The target is an N-acetyltransferase from Bradymonadales.

Target sequence: MNLRFSGEQSPATLTDTDTDVVVSRIDFRTDGDTFFLDYLWTNPEFRGQGHAREMVDHFSAFVQTRGGRITPICGVARAMMQGDARYTDVLHVGLRPR

Starting binder sequence: DSEEELSDEDIALMMQVRQLVDFAASVEDNKIARRLAEAIIKFVQKEKKEHADNPRMMAFLQRIENQLFDFEDFLDEEEKKKNQ

Predicted complex (target, then binder):
Amino acid sequence: MNLRFSGEQSPATLTDTDTDVVVSRIDFRTDGDTFFLDYLWTNPEFRGQGHAREMVDHFSAFVQTRGGRITPICGVARAMMQGDARYTDVLHVGLRPR
Amino acid sequence: DSEEELSDEDIALMMQVRQLVDFAASVEDNKIARRLAEAIIKFVQKEKKEHADNPRMMAFLQRIENQLFDFEDFLDEEEKKKNQ
């Protein structure tokens, strides 16, 4: 399985390039440099393979290249990100820094 | 595309289910969080049967069910990290 991330427009997708099947999706909105993560989806046929985490990692890296920050509206994405220090620099966690 | 109008009862159910998912996701104890997620999944699966003819409600319930499956996968990851 060869995965390609695309996030230039919502939804961001993680796609298997061999089959063109979307493995994971993030629905997001933007306001200034804030990316609101509204919905995280994993294709049911590919559950239990870590694709949700992989997708959040790709999305976080993408947002960082845009100088942005993520506000996880989706409670599950919020739990995943707040519990892991790798996302500290990209998160808005209910605080208004600066 | 045909869109069915959501009743006040449907909207209330959607809001309540969202609140339950958000609460389960906020629980720090993984065992309690998993029990909550599984209870919500059972409720959602029952509601899918009762709303089979309502495309808007079915789409919502499917989204919630997928979120809860992803949440269970997250909880599995957390247990593996603690065992490393």

All structures and changes in binding described here are predictions, not measurements.

## Round 1: F69Y, E77K

The bottom line on F69Y with E77K is much poorer predicted binding. In the starting binder, F69 rests against target R47 and E77 forms a salt bridge with target R53, both from helix 3. The variant cannot be placed reliably on the target. Lysine at 77 would turn an attraction into a repulsion, a plausible cause, although this round alone cannot separate the mutations.

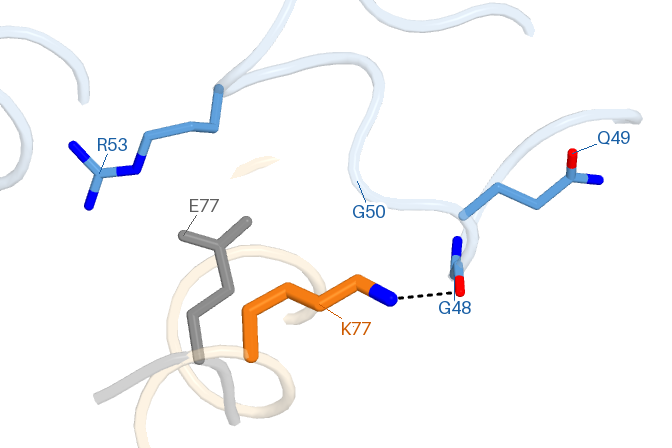
E77K near target G48, G50 and R53, with the old side chain gray, the new one orange and target residues blue. Dashes in these pictures mark polar contacts in a single prediction; the text goes by what most predictions agree on, which may be fewer bonds.

## Round 2: F69Y

Introduced alone, F69Y leaves the predicted affinity essentially conserved. Tyrosine lies against target R47 as phenylalanine does, and its hydroxyl finds no new partner. This points to E77K as the damaging mutation in round 1. The starting design remains the parent.

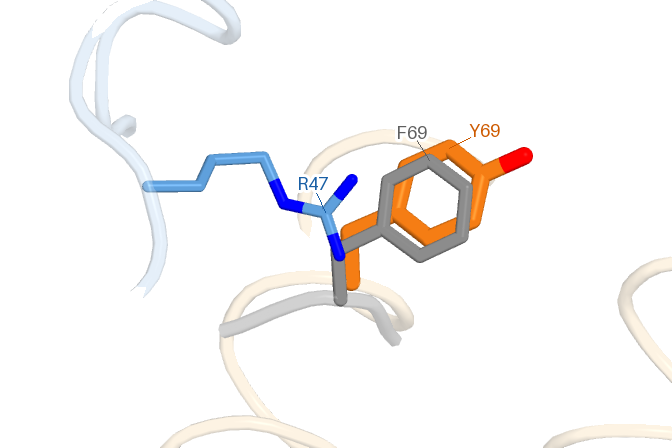
F69Y beside target R47.

## Round 3: A25E, R63V, F71Y, E77D

The model output for A25E, R63V, F71Y and E77D is severely impaired binding, with no dependable placement on the target. In the parent, A25 of helix 1 sits against target G75, F71 contacts target V76, and R63 pairs with target D27 while leaning on target Y39. The mutations put a charge and a hydroxyl at nonpolar contacts, remove the charge at 63 and shorten the acid facing target R53. Any of these could contribute.

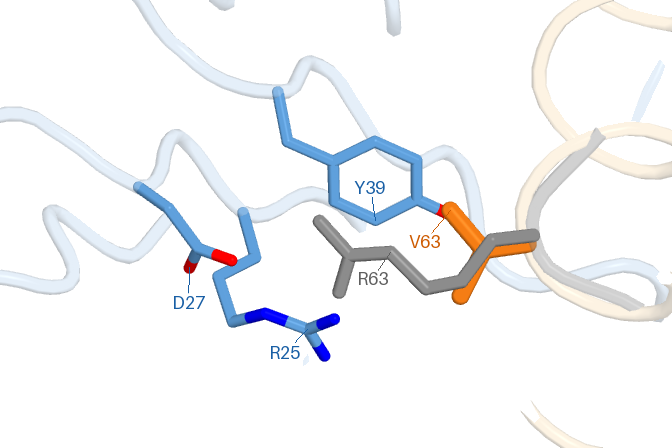
R63V, with the variant laid onto the parent's pose, near target R25, D27 and Y39.

## Round 4: R63Y, N66T

Once R63Y and N66T are introduced, the design is predicted to bind more weakly. Binder Y63 keeps contact with target Y39 but gives up the salt bridge to target D27. Binder T66 still touches target W41 but lacks asparagine's hydrogen bond to the target T42 backbone. Nonpolar contact with this strand apparently does not make up for the lost polar interactions.

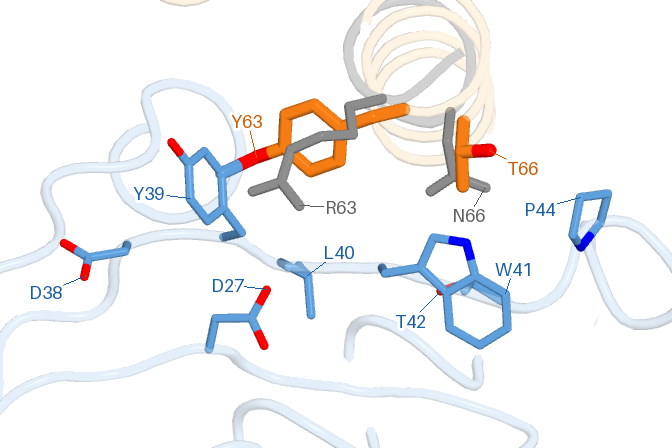
N66T and R63Y against target D27, Y39, W41 and T42.

## Round 5: R63N, F69M

For R63N with F69M, the prediction comes down to poorer binding. Binder N63 contacts target Y39 and makes a backbone hydrogen bond with it, while M69 takes over the contact with target R47. Removing arginine relieves a like-charge approach to target R25 but sacrifices the D27 salt bridge. That sacrifice, or the loss of the ring at 69, may explain the decline.

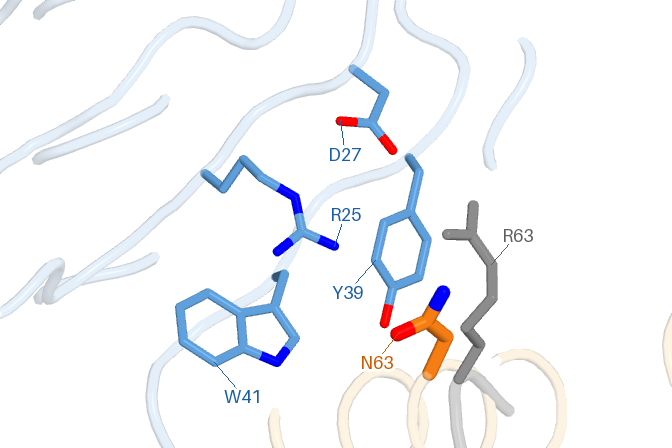
R63N near target R25, D27, Y39 and W41.

## Round 6: R63F, N66I, F71L, D73M

Together, R63F, N66I, F71L and D73M give a badly compromised predicted affinity, and the binding mode is uncertain. The hydrophobic replacements cannot reproduce the side-chain interactions of binder R63 with target D27, N66 with the T42 backbone, or D73 with the G48 backbone. Leucine also offers target V76 a smaller surface. The combined loss of polar anchors is a likely explanation.

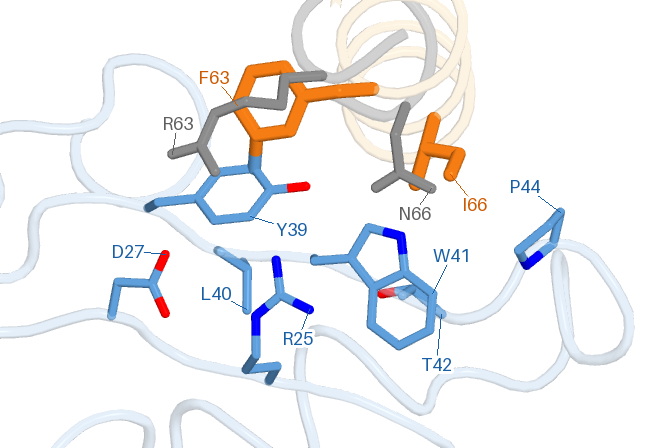
N66I and R63F near target D27, Y39, W41 and T42.

## Round 7: F60Q, D73E

For F60Q with D73E, the model reports improved binding. Binder position 60 has no stable target contact with either residue. At 73, aspartate hydrogen-bonds to the target G48 backbone, whereas the longer glutamate lies against G48 and bonds to the G50 backbone. Binder R63 gains a backbone hydrogen bond with target Y39, and D70 loses its bond to the T42 backbone. Better reach into the glycine-rich loop may help, but neither mutation is tested alone. This variant becomes the parent.

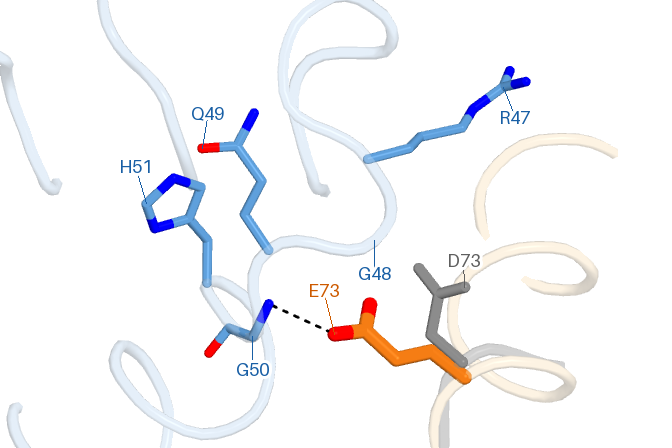
D73E at the target loop containing R47, G48 and G50.

## Round 8: D70N

With D70N in place, the design becomes a much tighter binder in the prediction. Asparagine keeps the hydrogen bond to target T42 and adds one to the target L40 backbone. An amide can donate to a backbone carbonyl, as a carboxylate cannot, and costs less to bury, so it probably suits this strand better. Binder A25 also gains contact with target V76, and the hydrogen bond from E73 shifts from target G50 to G48. D70N is carried forward.

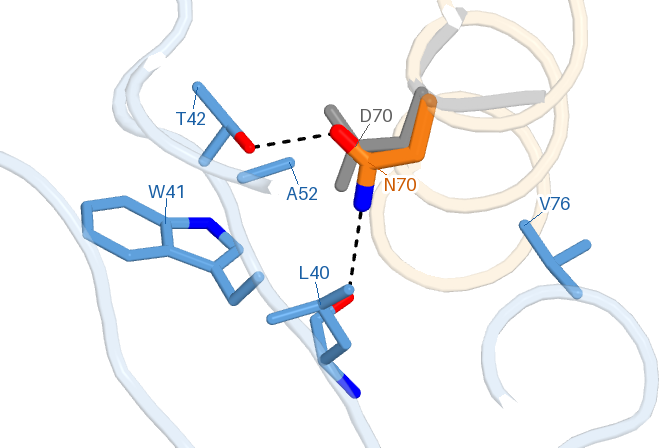
D70N among target L40, W41, T42 and V76.

## Round 9: E28D, R63N, F71L, E73Q

The net result of E28D, R63N, F71L and E73Q is poorer predicted binding. Binder N63 hydrogen-bonds to target Y39 but has no salt bridge to D27. Binder Q73 touches target G50 and gives up the bond to the G48 backbone. L71 still meets target V76, A25 loses target G75, and binder loop position 28 has no lasting contact either way. The missing charged interactions are plausible causes, though their shares are unknown.

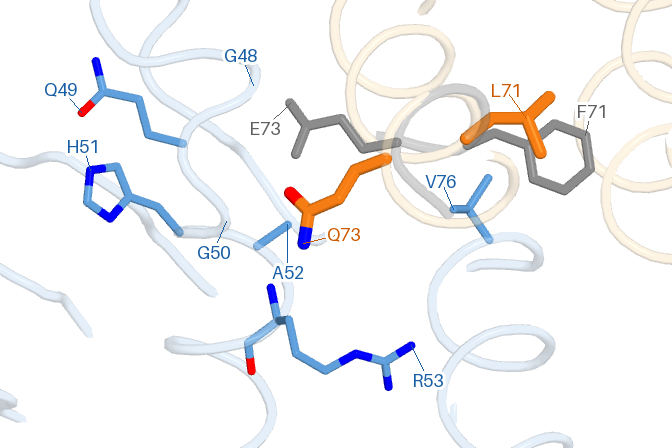
E73Q and F71L near target G48, G50, R53 and V76.

## Round 10: A25R, R63M, F69W, F71W

Introduced into the parent, A25R, R63M, F69W and F71W compromise the predicted affinity. Binder R25 only grazes target G75 and V76, where alanine fits closely, and binder D22 loses its hydrogen bond to the G75 backbone. A bulky residue may therefore hold helix 1 away. Binder M63 retains the target Y39 contacts without the D27 salt bridge. The tryptophan at 69 reaches target P44 as well as R47, and that at 71 stays on V76, but these do not rescue the variant.

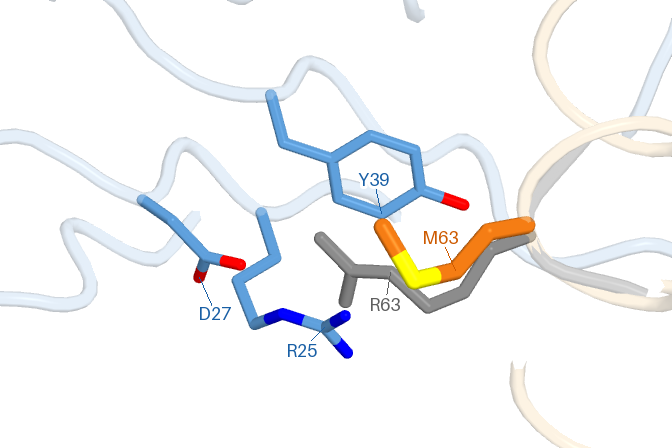
R63M near target R25, D27 and Y39.

## Round 11: F69Y

The model output for F69Y on the current parent is essentially unaltered binding. As in round 2, either ring lies against target R47, suggesting that the aromatic face supplies the contact and the hydroxyl adds little. The parent keeps F69.

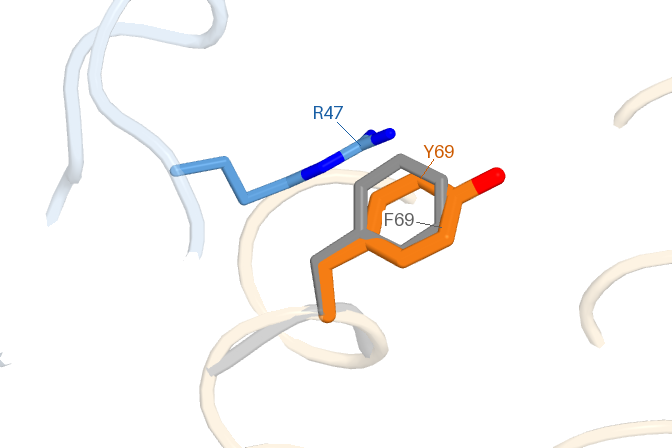
F69Y next to target R47.

## Round 12: V27M, N70H, F74L, E77Q

Once V27M, N70H, F74L and E77Q are made, the binder is predicted to be far weaker and has no well-defined position on the target. Binder V27 lies in a loop without persistent target contact, but the other sites are all at the interface. Histidine may not match the bonds of N70 to target L40 and T42, leucine offers less surface than F74 to target A79 and M80, and glutamine cannot form a salt bridge with target R53.

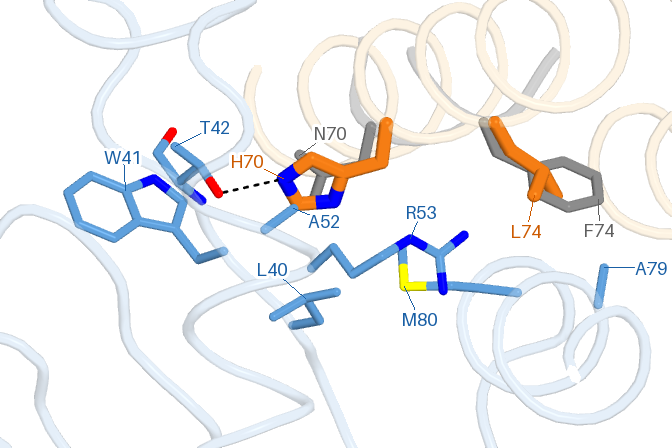
N70H and F74L near target L40, T42, A79 and M80.

## Round 13: N66V, E73R

The bottom line on N66V with E73R is much poorer predicted binding, with no trustworthy model of the complex. Valine lacks the amide through which binder N66 bonds to the target T42 backbone. Arginine reverses the charge at 73, where glutamate probably accepts a hydrogen bond from the backbone NH of target G48. Either change could unseat helix 3.

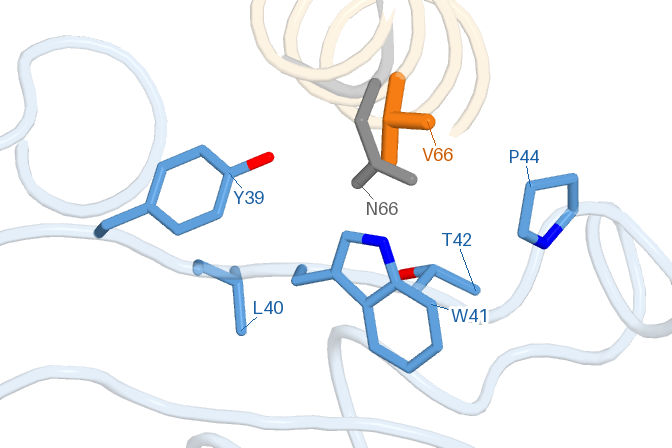
N66V, with the variant laid onto the parent's pose, near target W41, T42 and P44.

## Round 14: R35K

Introduced into the binder, R35K gives a predicted affinity that is about the same. This helix 2 position makes no sustained target contact with either residue, and the charge is preserved. Binder A25 loses its contact with target G75 at no evident cost. The mutation is not retained.

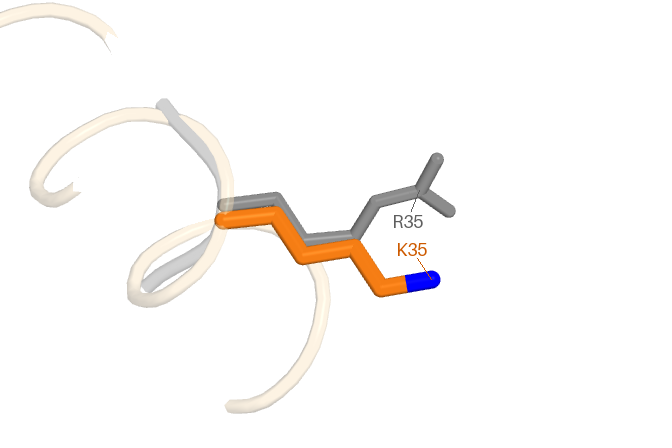
R35K, with no target residue close enough to be drawn.

## Round 15: N66Y, E73S

For N66Y with E73S, the model gives severely impaired binding. Binder Y66 contacts target W41 and P44 but loses the T42 backbone bond, and the short S73 scarcely reaches target G48. Elsewhere, binder Q67 gains contact with target C74, A25 loses V76, and K81 approaches the like-charged target R53. As in round 13, removing both backbone-directed hydrogen bonds is the likeliest explanation.

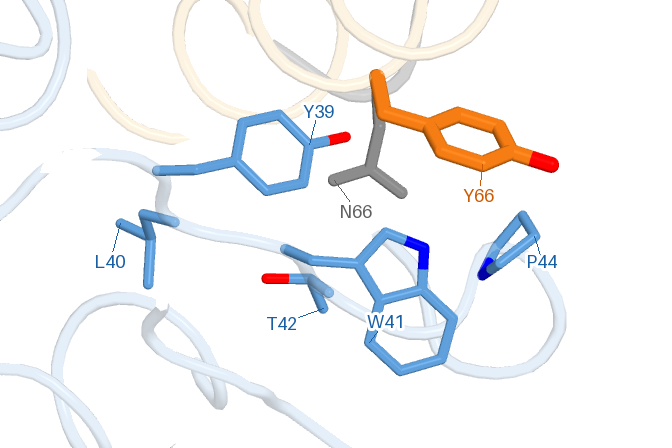
N66Y near target W41, T42 and P44.

## Round 16: N30Q, N66H, F69E, N70V

With N30Q, N66H, F69E and N70V, the design becomes a far weaker binder in the model. Binder H66 hydrogen-bonds to target W41 instead of the T42 backbone. V70 touches target L40, T42 and V76 but cannot make the hydrogen bonds of asparagine, and E73 loses its close fit against target G48. A new salt bridge from binder E69 to target R47 apparently cannot compensate. Position 30 of the binder stays out of steady contact.

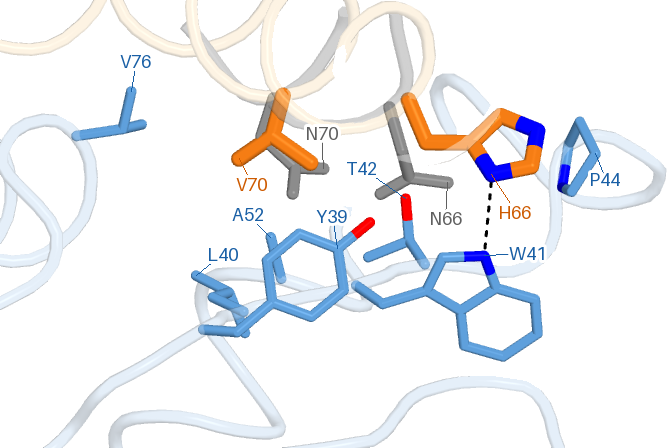
N70V and N66H against target L40, W41, T42 and V76.

## Round 17: E50K

The upshot for E50K is that predicted binding is largely unaffected. Neither residue at this helix 2 position engages the target consistently, which probably explains why a charge reversal is tolerated. The parent is unchanged.

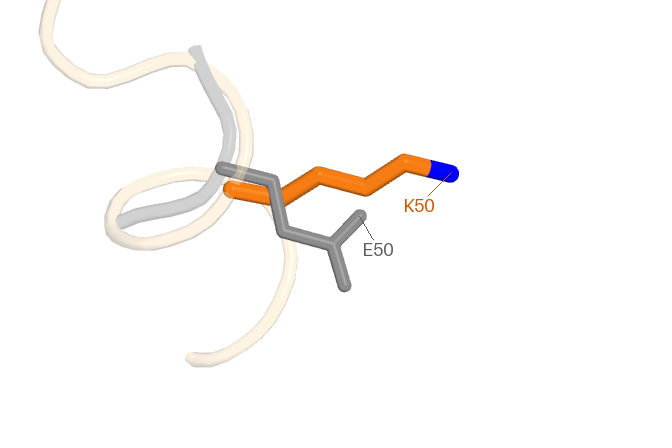
E50K, with no target residue near enough to show.

## Round 18: V27I, R56A, Q67S, F69Y

Introduced together, V27I, R56A, Q67S and F69Y improve the predicted affinity. Binder positions 27 and 56 have no regular target contact before or after. S67 only brushes target Y39 and V76, whereas glutamine rests on Y39, and Y69 keeps the contact with target R47. F69Y is neutral alone, and the contacts do not explain the gain. All four mutations are kept.

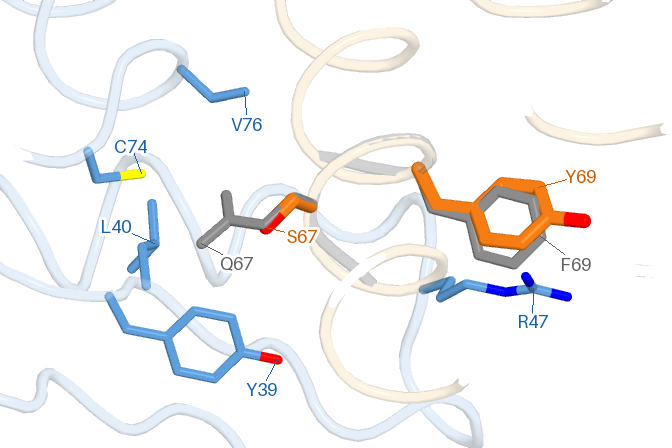
Q67S and F69Y near target Y39, R47 and V76.

## Final design and target preferences

The round 18 variant is the best overall, with a confidently modelled interface and far better predicted binding than the start. It carries V27I, R56A, F60Q, Q67S, F69Y, D70N and D73E.

Final binder sequence: DSEEELSDEDIALMMQVRQLVDFAASIEDNKIARRLAEAIIKFVQKEKKEHADNPAMMAQLQRIENSLYNFEEFLDEEEKKKNQ

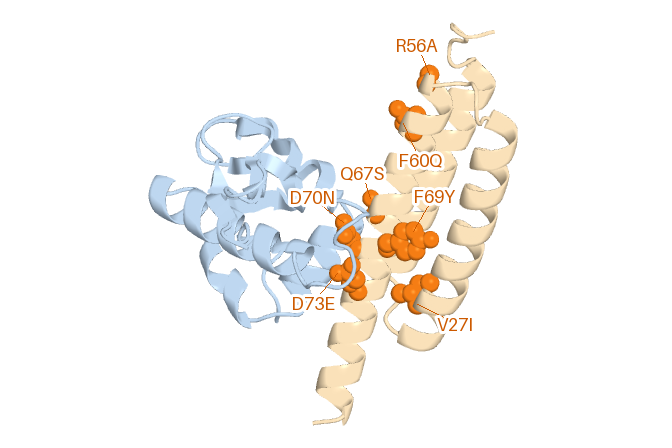
The final complex, with the target pale blue, the binder pale orange and side chains that differ from the start shown as orange spheres.

The predictions favor a helix that presents polar groups to the target's exposed backbone. The clearest preference is asparagine over aspartate at binder position 70, bonding to target L40 and T42. Also favored are N66 against target W41 and T42, E73 at the G48 loop, and the charge pairs of binder R63 with target D27 and E77 with target R53. Every variant replacing one of these favored residues fares worse, although always with other mutations present.

Around this polar core, the favored design has a small residue at binder 25 against target G75 and V76, with D22 bonding to the G75 backbone. It places F71 on target V76, F74 on A79 and M80, and either phenylalanine or tyrosine at 69 on R47. Binder positions 35 and 50 tolerate the changes tried. The predictions argue against a positive charge facing target R53, bulk at binder 25, and trading hydrogen bonds to the target backbone for hydrophobic contact.